The target is an HTH merR-type domain-containing protein from Actinomycetes.

Target sequence: MPPGSSRAVTPLDDDDYPAYTMGRAAEMLGTTPAFLRALGEHRLITPLRSEGGHRRYSRYQLRIAARARELVDQGTPIDAACRIVILEDQLEEAQRINEELRAQGREQPKTSA

Starting minibinder sequence: QQEEWLEEILEIIQFFTSLLRKVRRKARSGGSSEDLLELIEKAEPAATFIIRFFRKARREARR

A model of the two together, with the target as the first chain:
Amino acid sequence: MPPGSSRAVTPLDDDDYPAYTMGRAAEMLGTTPAFLRALGEHRLITPLRSEGGHRRYSRYQLRIAARARELVDQGTPIDAACRIVILEDQLEEAQRINEELRAQGREQPKTSA
Amino acid sequence: QQEEWLEEILEIIQFFTSLLRKVRRKARSGGSSEDLLELIEKAEPAATFIIRFFRKARREARR
Repeated sequence: MPPGSSRAVTPLDDDDYPAYTMGRAAEMLGTTPAFLRALGEHRLITPLRSEGGHRRYSRYQLRIAARARELVDQGTPIDAACRIVILEDQLEEAQRINEELRAQGREQPKTSA
Repeated sequence: QQEEWLEEILEIIQFFTSLLRKVRRKARSGGSSEDLLELIEKAEPAATFIIRFFRKARREARR
């Protein structure tokens, strides 16, 4: 059983797997733990907690945080930055669903599962 | 039928993509926070409608 992870749910391609500590996430983003906590306070990111109660971040959450950091670096207030990133994330999800539905309509028999 | 409404929805998605580019440009320009928030507030209900629509459509298609 791998330490620090759920037993059976950790494929490396799982963007939602909470692989990263707050410190590592901050290092990877070139930011601070305080910034990551602020994103949580503004409801952009809700990190999962490890068994020890420590915040863990997924690759998806790191991408979301990077987008918010970019806006804040350019002078956008953090509340607005979080709302902008949420809007962008929702639109991107809609685009993915639209592509999925279009693919089903064109070549459905081979891709159904 | 379903292909036709998907084409129309694609245009709506492209419209919102353009809208979010405008939001980002406004944010970068450093203009009034009130102007930026007003634009965000206008976008949020439409985005909510679109995402709920697509999530519902995906749910029904997976049945």

None of these binders has been made or assayed; structures and outcomes alike are computed predictions.

Mutant R24E has higher predicted affinity than the starting design. Arg24, on the binder's first helix, forms salt bridges with the target's Glu70 and Glu88 and rests against Leu71, but it also lies near the positive Arg67. Glutamate turns that repulsion into a salt bridge, while giving up the old pairings and sitting close to the like-charged Glu88. Complementing Arg67 appears to be worth those costs, and R24E becomes the incumbent.

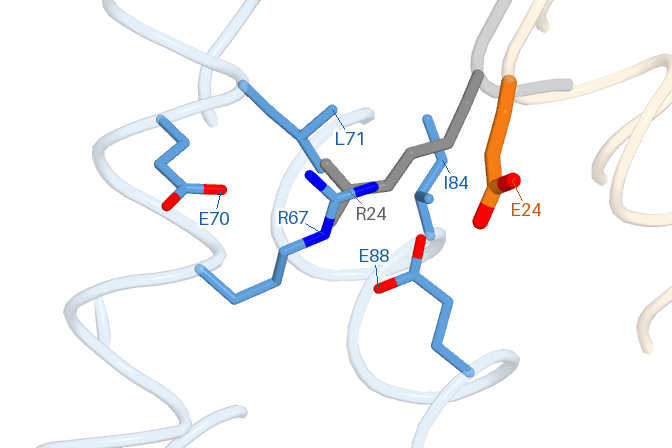
R24E, with the old side chain in gray, the new one in orange, and target residues Arg67, Glu70, Leu71, Ile84 and Glu88 in blue. Dashes in these pictures mark polar contacts in a single prediction; the description keeps to bonds found in a majority of the models.

L20V takes predicted binding up from the incumbent. Leucine and valine at this first-helix position both lie against the target's Leu87, Glu88 and Leu91. Around them, binder Ile13 gains contact with target Ala94 and Gln95, and binder Phe16 with target Gln90, while the binder's Phe16, Ala43 and Glu44 come off target Leu87. The shorter side chain may let the helix settle more favorably. L20V joins R24E in the incumbent.

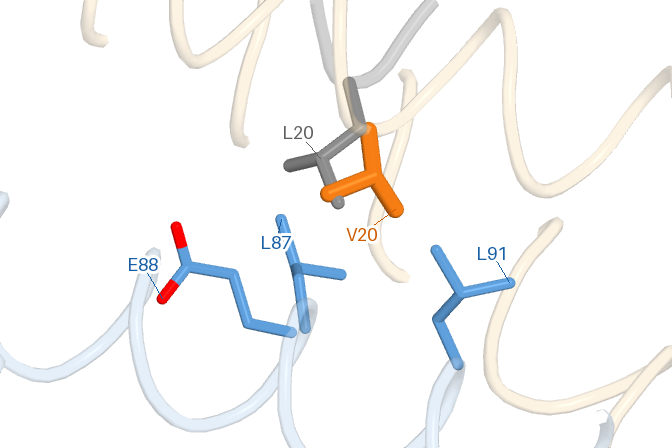
L20V beside target Leu87, Glu88 and Leu91.

In predicted standing, A61V roughly matches the incumbent. Ala61, near the end of the binder's second helix, only grazes the target's Leu101 and Gln104, and valine makes fuller contact with both. Extra packing at this edge seems to add little, and the change is not kept.

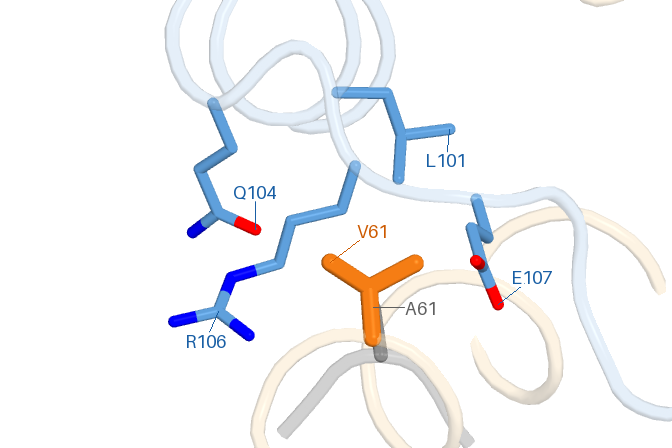
A61V with target Leu101, Gln104, Arg106 and Glu107.

V23A, compared with the incumbent, is predicted to reduce affinity sharply. Val23 on the binder's first helix covers the target's Ile84, whereas alanine holds no lasting contact. Binder Ile13 also loses target Ala94 and Gln95, and binder Phe16 loses target Gln90, suggesting that one missing hydrophobic support loosens much of the helix. Valine stays.

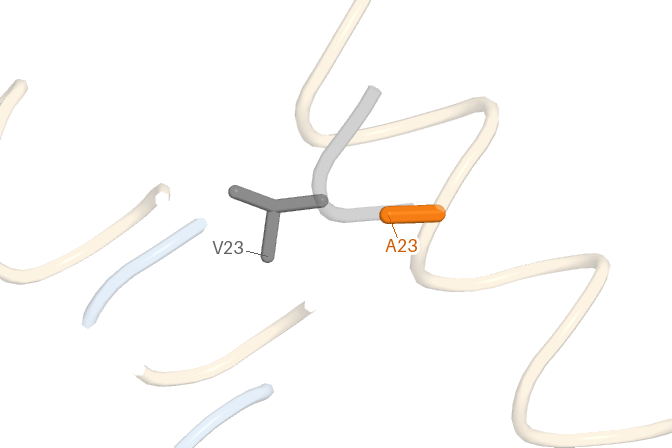
V23A, with the previous binder superimposed on the new pose.

For E41D, predicted binding shows no clear movement. Glu41 on the binder's second helix just brushes the target's Arg83, and the shorter aspartate forms a salt bridge with it. That pairing may be redundant because binder Glu44 already engages the same arginine. The incumbent stands.

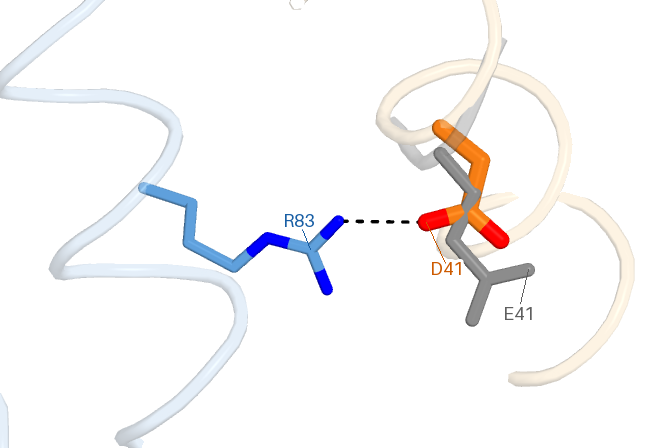
E41D next to target Arg83.

Against the target, the E41M mutant is expected to perform on par with the incumbent. Methionine, like the glutamate it replaces, makes only glancing contact with target Arg83. With two acids and an uncharged side chain faring alike, binder position 41 seems to contribute little, and it remains glutamate.

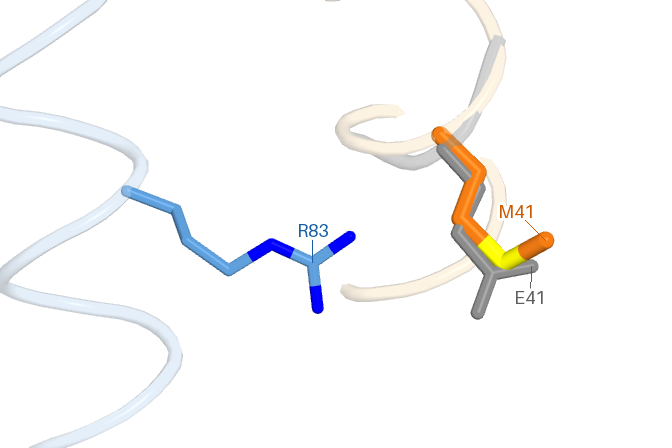
E41M next to target Arg83.

Mutant L37V has about the same computed affinity as the incumbent. Leu37 on the binder's second helix rests on the target's Ala80. Valine gives that up and only skims target Arg83, while far along the interface binder Leu6 gains a backbone hydrogen bond to target Arg102. The lost packing may be minor or offset by this gain. Leucine is retained.

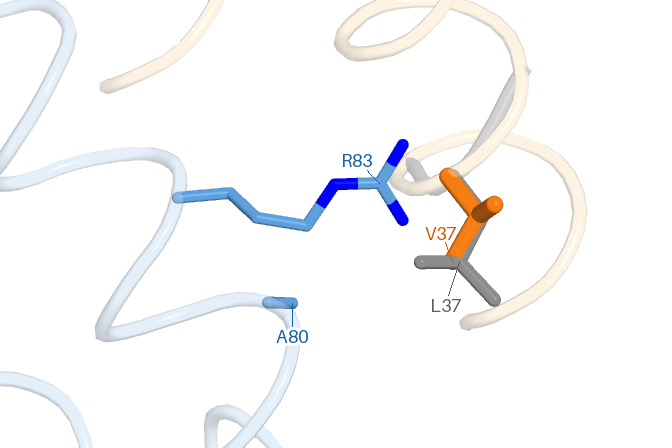
L37V with target Ala80 and Arg83.

F16K takes predicted binding down from the incumbent. The ring of Phe16, on the binder's first helix, spreads across the target's Gln90, Leu91 and Ala94. Lysine finds no stable partner there, and the binder's Ile13 and Val20 lose some packing too. A flexible, charged side chain is probably a poor cover for this largely nonpolar patch, and the change is dropped.

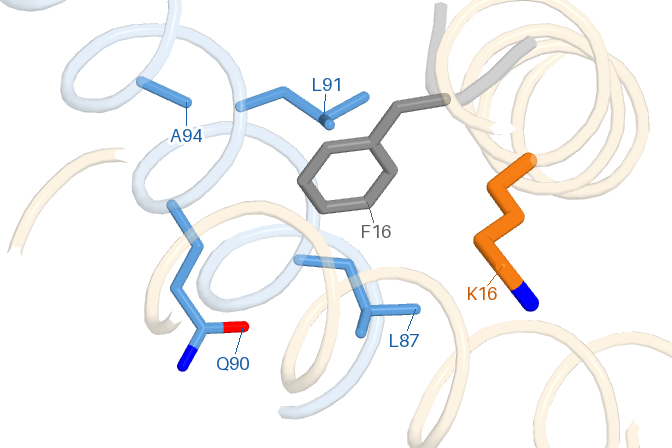
F16K among target Leu87, Gln90, Leu91 and Ala94.

In predicted standing, F16L falls far below the incumbent. Leucine keeps the contact with target Leu91 but reaches neither Gln90 nor Ala94, and new contacts elsewhere with target Thr76 and Leu87 do not compensate. Both mutants at this position point to a need for the broad aromatic ring, although the contacts do not explain why leucine costs more than lysine. The binder keeps Phe16.

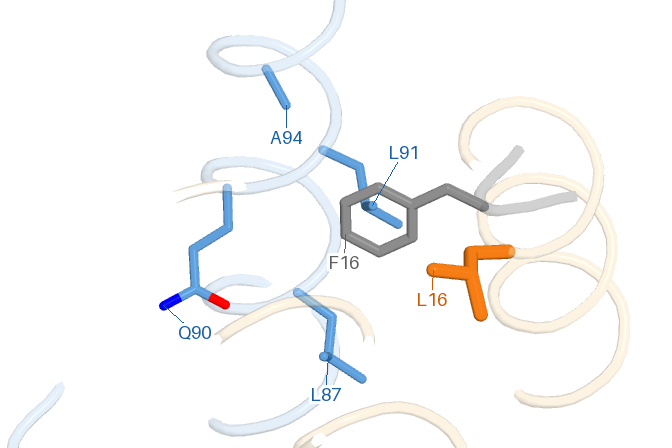
F16L among target Leu87, Gln90, Leu91 and Ala94.

E44Q, compared with the incumbent, is predicted to preserve affinity. Glu44 on the binder's second helix forms a salt bridge with the target's Arg83. Glutamine instead hydrogen-bonds to target Gln90, and binder Leu36 picks up target Ile84. The salt bridge therefore looks replaceable when other contacts take over. The change is not carried forward.

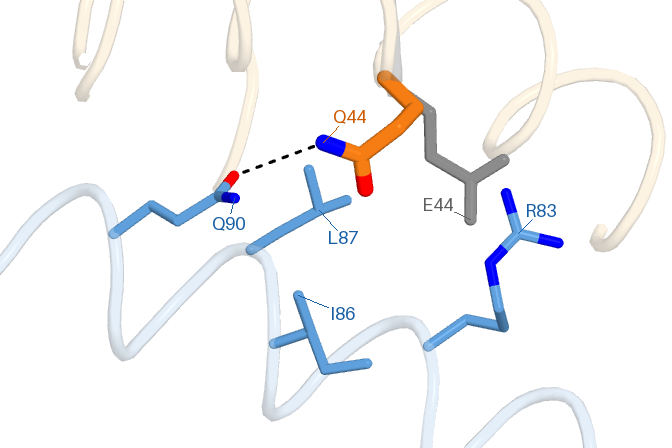
E44Q with target Arg83, Ile86, Leu87 and Gln90.

For V20A, predicted binding moves steeply downward from the incumbent. Alanine loses valine's hold on the target's Leu87, Glu88 and Leu91, and binder Phe16 slips off target Gln90 and Ala94. Binder position 20 seems to have a preferred size: leucine is workable but bulky, alanine is too short to reach, and valine fits between them. Valine remains.

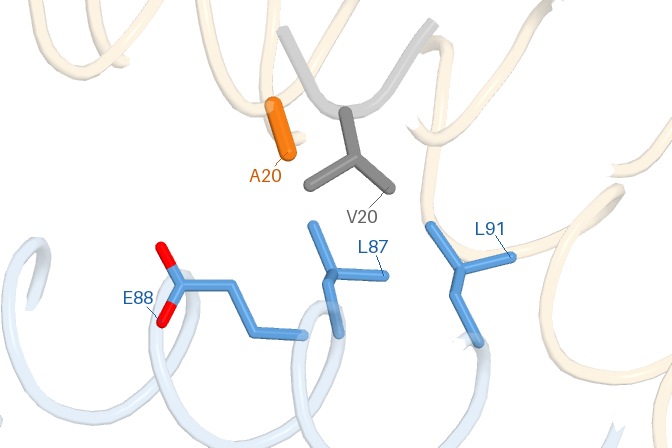
V20A beside target Leu87, Glu88 and Leu91.

Against the target, the E44K mutant is expected to perform far worse than the incumbent. The salt bridge to target Arg83 disappears, and lysine makes no consistent contact in its place. Since neutral glutamine is tolerated, the likely trouble is a positive charge near that arginine, with no substitute hydrogen bond. The binder keeps Glu44.

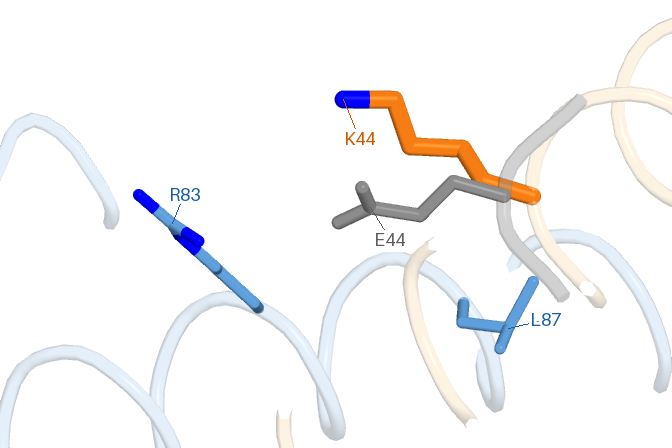
E44K with target Arg83 and Leu87.

Mutant I40A has much lower modelled affinity than the incumbent. Ile40 on the binder's second helix nestles among the target's Ala80, Arg83 and Ile84, while alanine scarcely reaches Arg83 and Leu87. The binder's Ser33 and Leu37 gain contacts nearby, but these apparently cannot replace the hydrophobic bulk removed. Isoleucine stays.

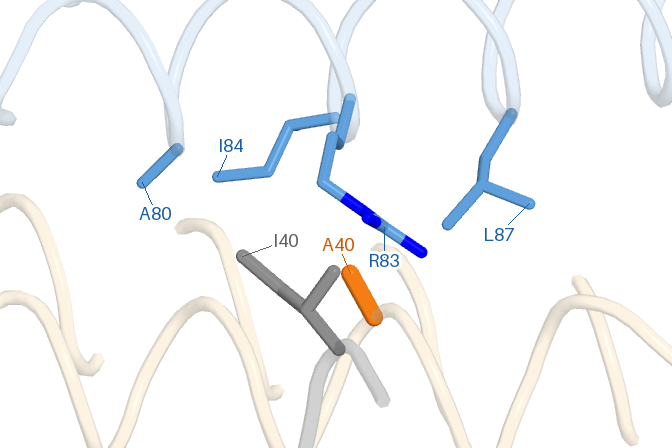
I40A among target Ala80, Arg83, Ile84 and Leu87.

A47E takes predicted binding far down from the incumbent. Ala47 on the binder's second helix lightly touches the target's Leu87 and Gln90. With glutamate, the binder cannot be placed reliably on the target, so there are no new contacts to interpret. One plausible reading is that a larger, charged group does not fit between the helices here. Alanine is kept.

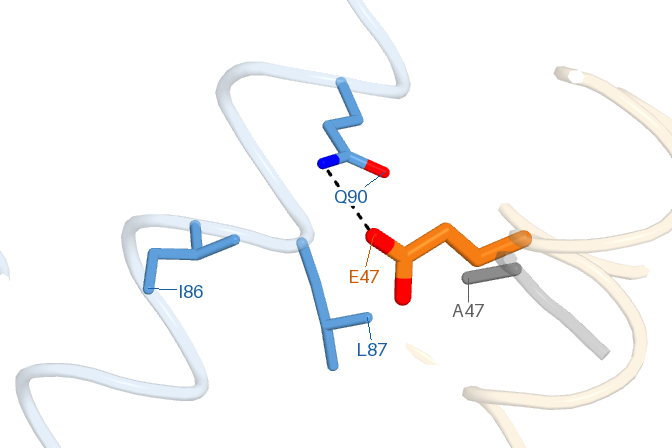
A47E with target Ile86, Leu87 and Gln90.

In predicted standing, A27T trails the incumbent by a wide margin. Ala27 on the binder's first helix sits just within reach of the target's Ile84 and loop residue Thr76. Threonine holds neither, and the binder shifts: its Glu7 hydrogen-bonds to target Asn98, and its Leu10 takes over from its Ile13 against target Ala94 and Gln95. The branched side chain may crowd this spot or suit the helix less well. The change is discarded.

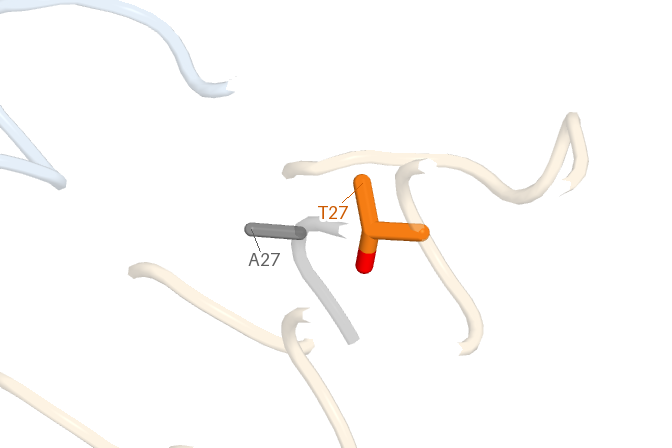
A27T, with the previous binder superimposed on the new pose.

R58S, compared with the incumbent, is predicted to leave affinity about the same. Arg58, late in the binder's second helix, forms a salt bridge with the target's Glu93 and lies along Ile97 and Glu100. Serine keeps only the Ile97 contact. The loss may be cheap because binder Arg55 also pairs with target Glu93. The incumbent is unchanged.

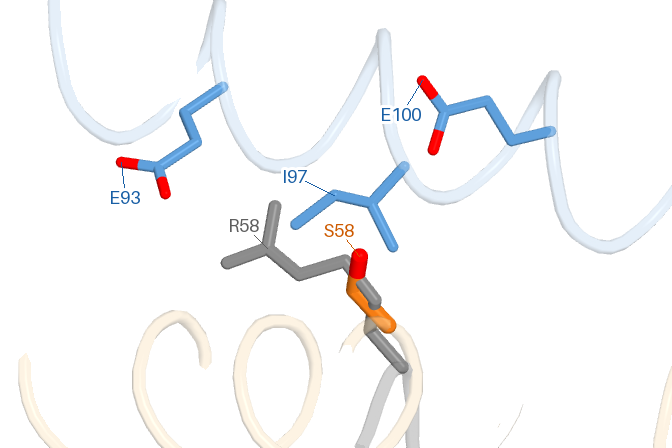
R58S with target Glu93, Ile97 and Glu100.

The best design overall is R24E/L20V, which is predicted to bind far better than the starting design and has a confidently modelled interface.

Final sequence: QQEEWLEEILEIIQFFTSLVRKVERKARSGGSSEDLLELIEKAEPAATFIIRFFRKARREARR

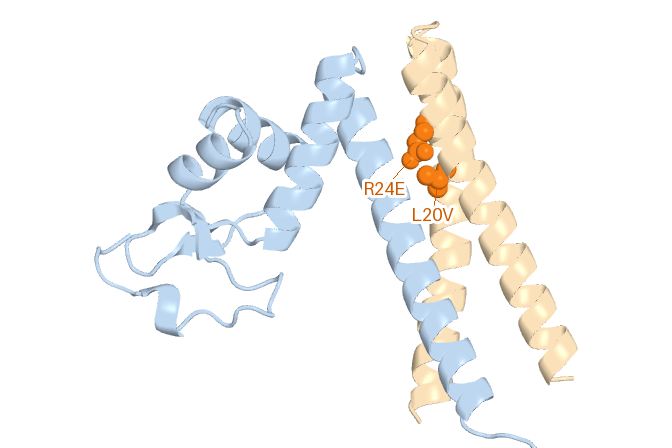
The final complex, with the target in pale blue, the binder in pale orange, and the side chains changed by R24E/L20V as orange spheres.

The predictions favor a binder whose two helices cover the target's helical surface from Ala80 to Leu101 with closely sized hydrophobic side chains. The clearest supports are the binder's aromatic Phe16 over target Gln90, Leu91 and Ala94, its compact Val20 against target Leu87, Glu88 and Leu91, and its branched Val23 and Ile40 around target Ile84. The binder's Trp5, Ile13, Thr17, Ile51 and Phe54 extend the packing, and its Arg55 and Arg62 pair with target Glu93 and Glu100, but no mutant tests their importance.

For charge, the predictions prefer glutamate at binder position 24, facing target Arg67, and either glutamate or glutamine at binder position 44, near target Arg83 and Gln90. Binder positions 37, 41, 58 and 61 accept the changes tried without clear gain or loss. The predictions disfavor replacing the ring at position 16, trimming positions 20, 23 or 40 to alanine, and placing lysine at 44. They also favor keeping the binder's Ala27 and Ala47 small: although both hardly contact the target, threonine at the first and glutamate at the second each carry a large predicted cost.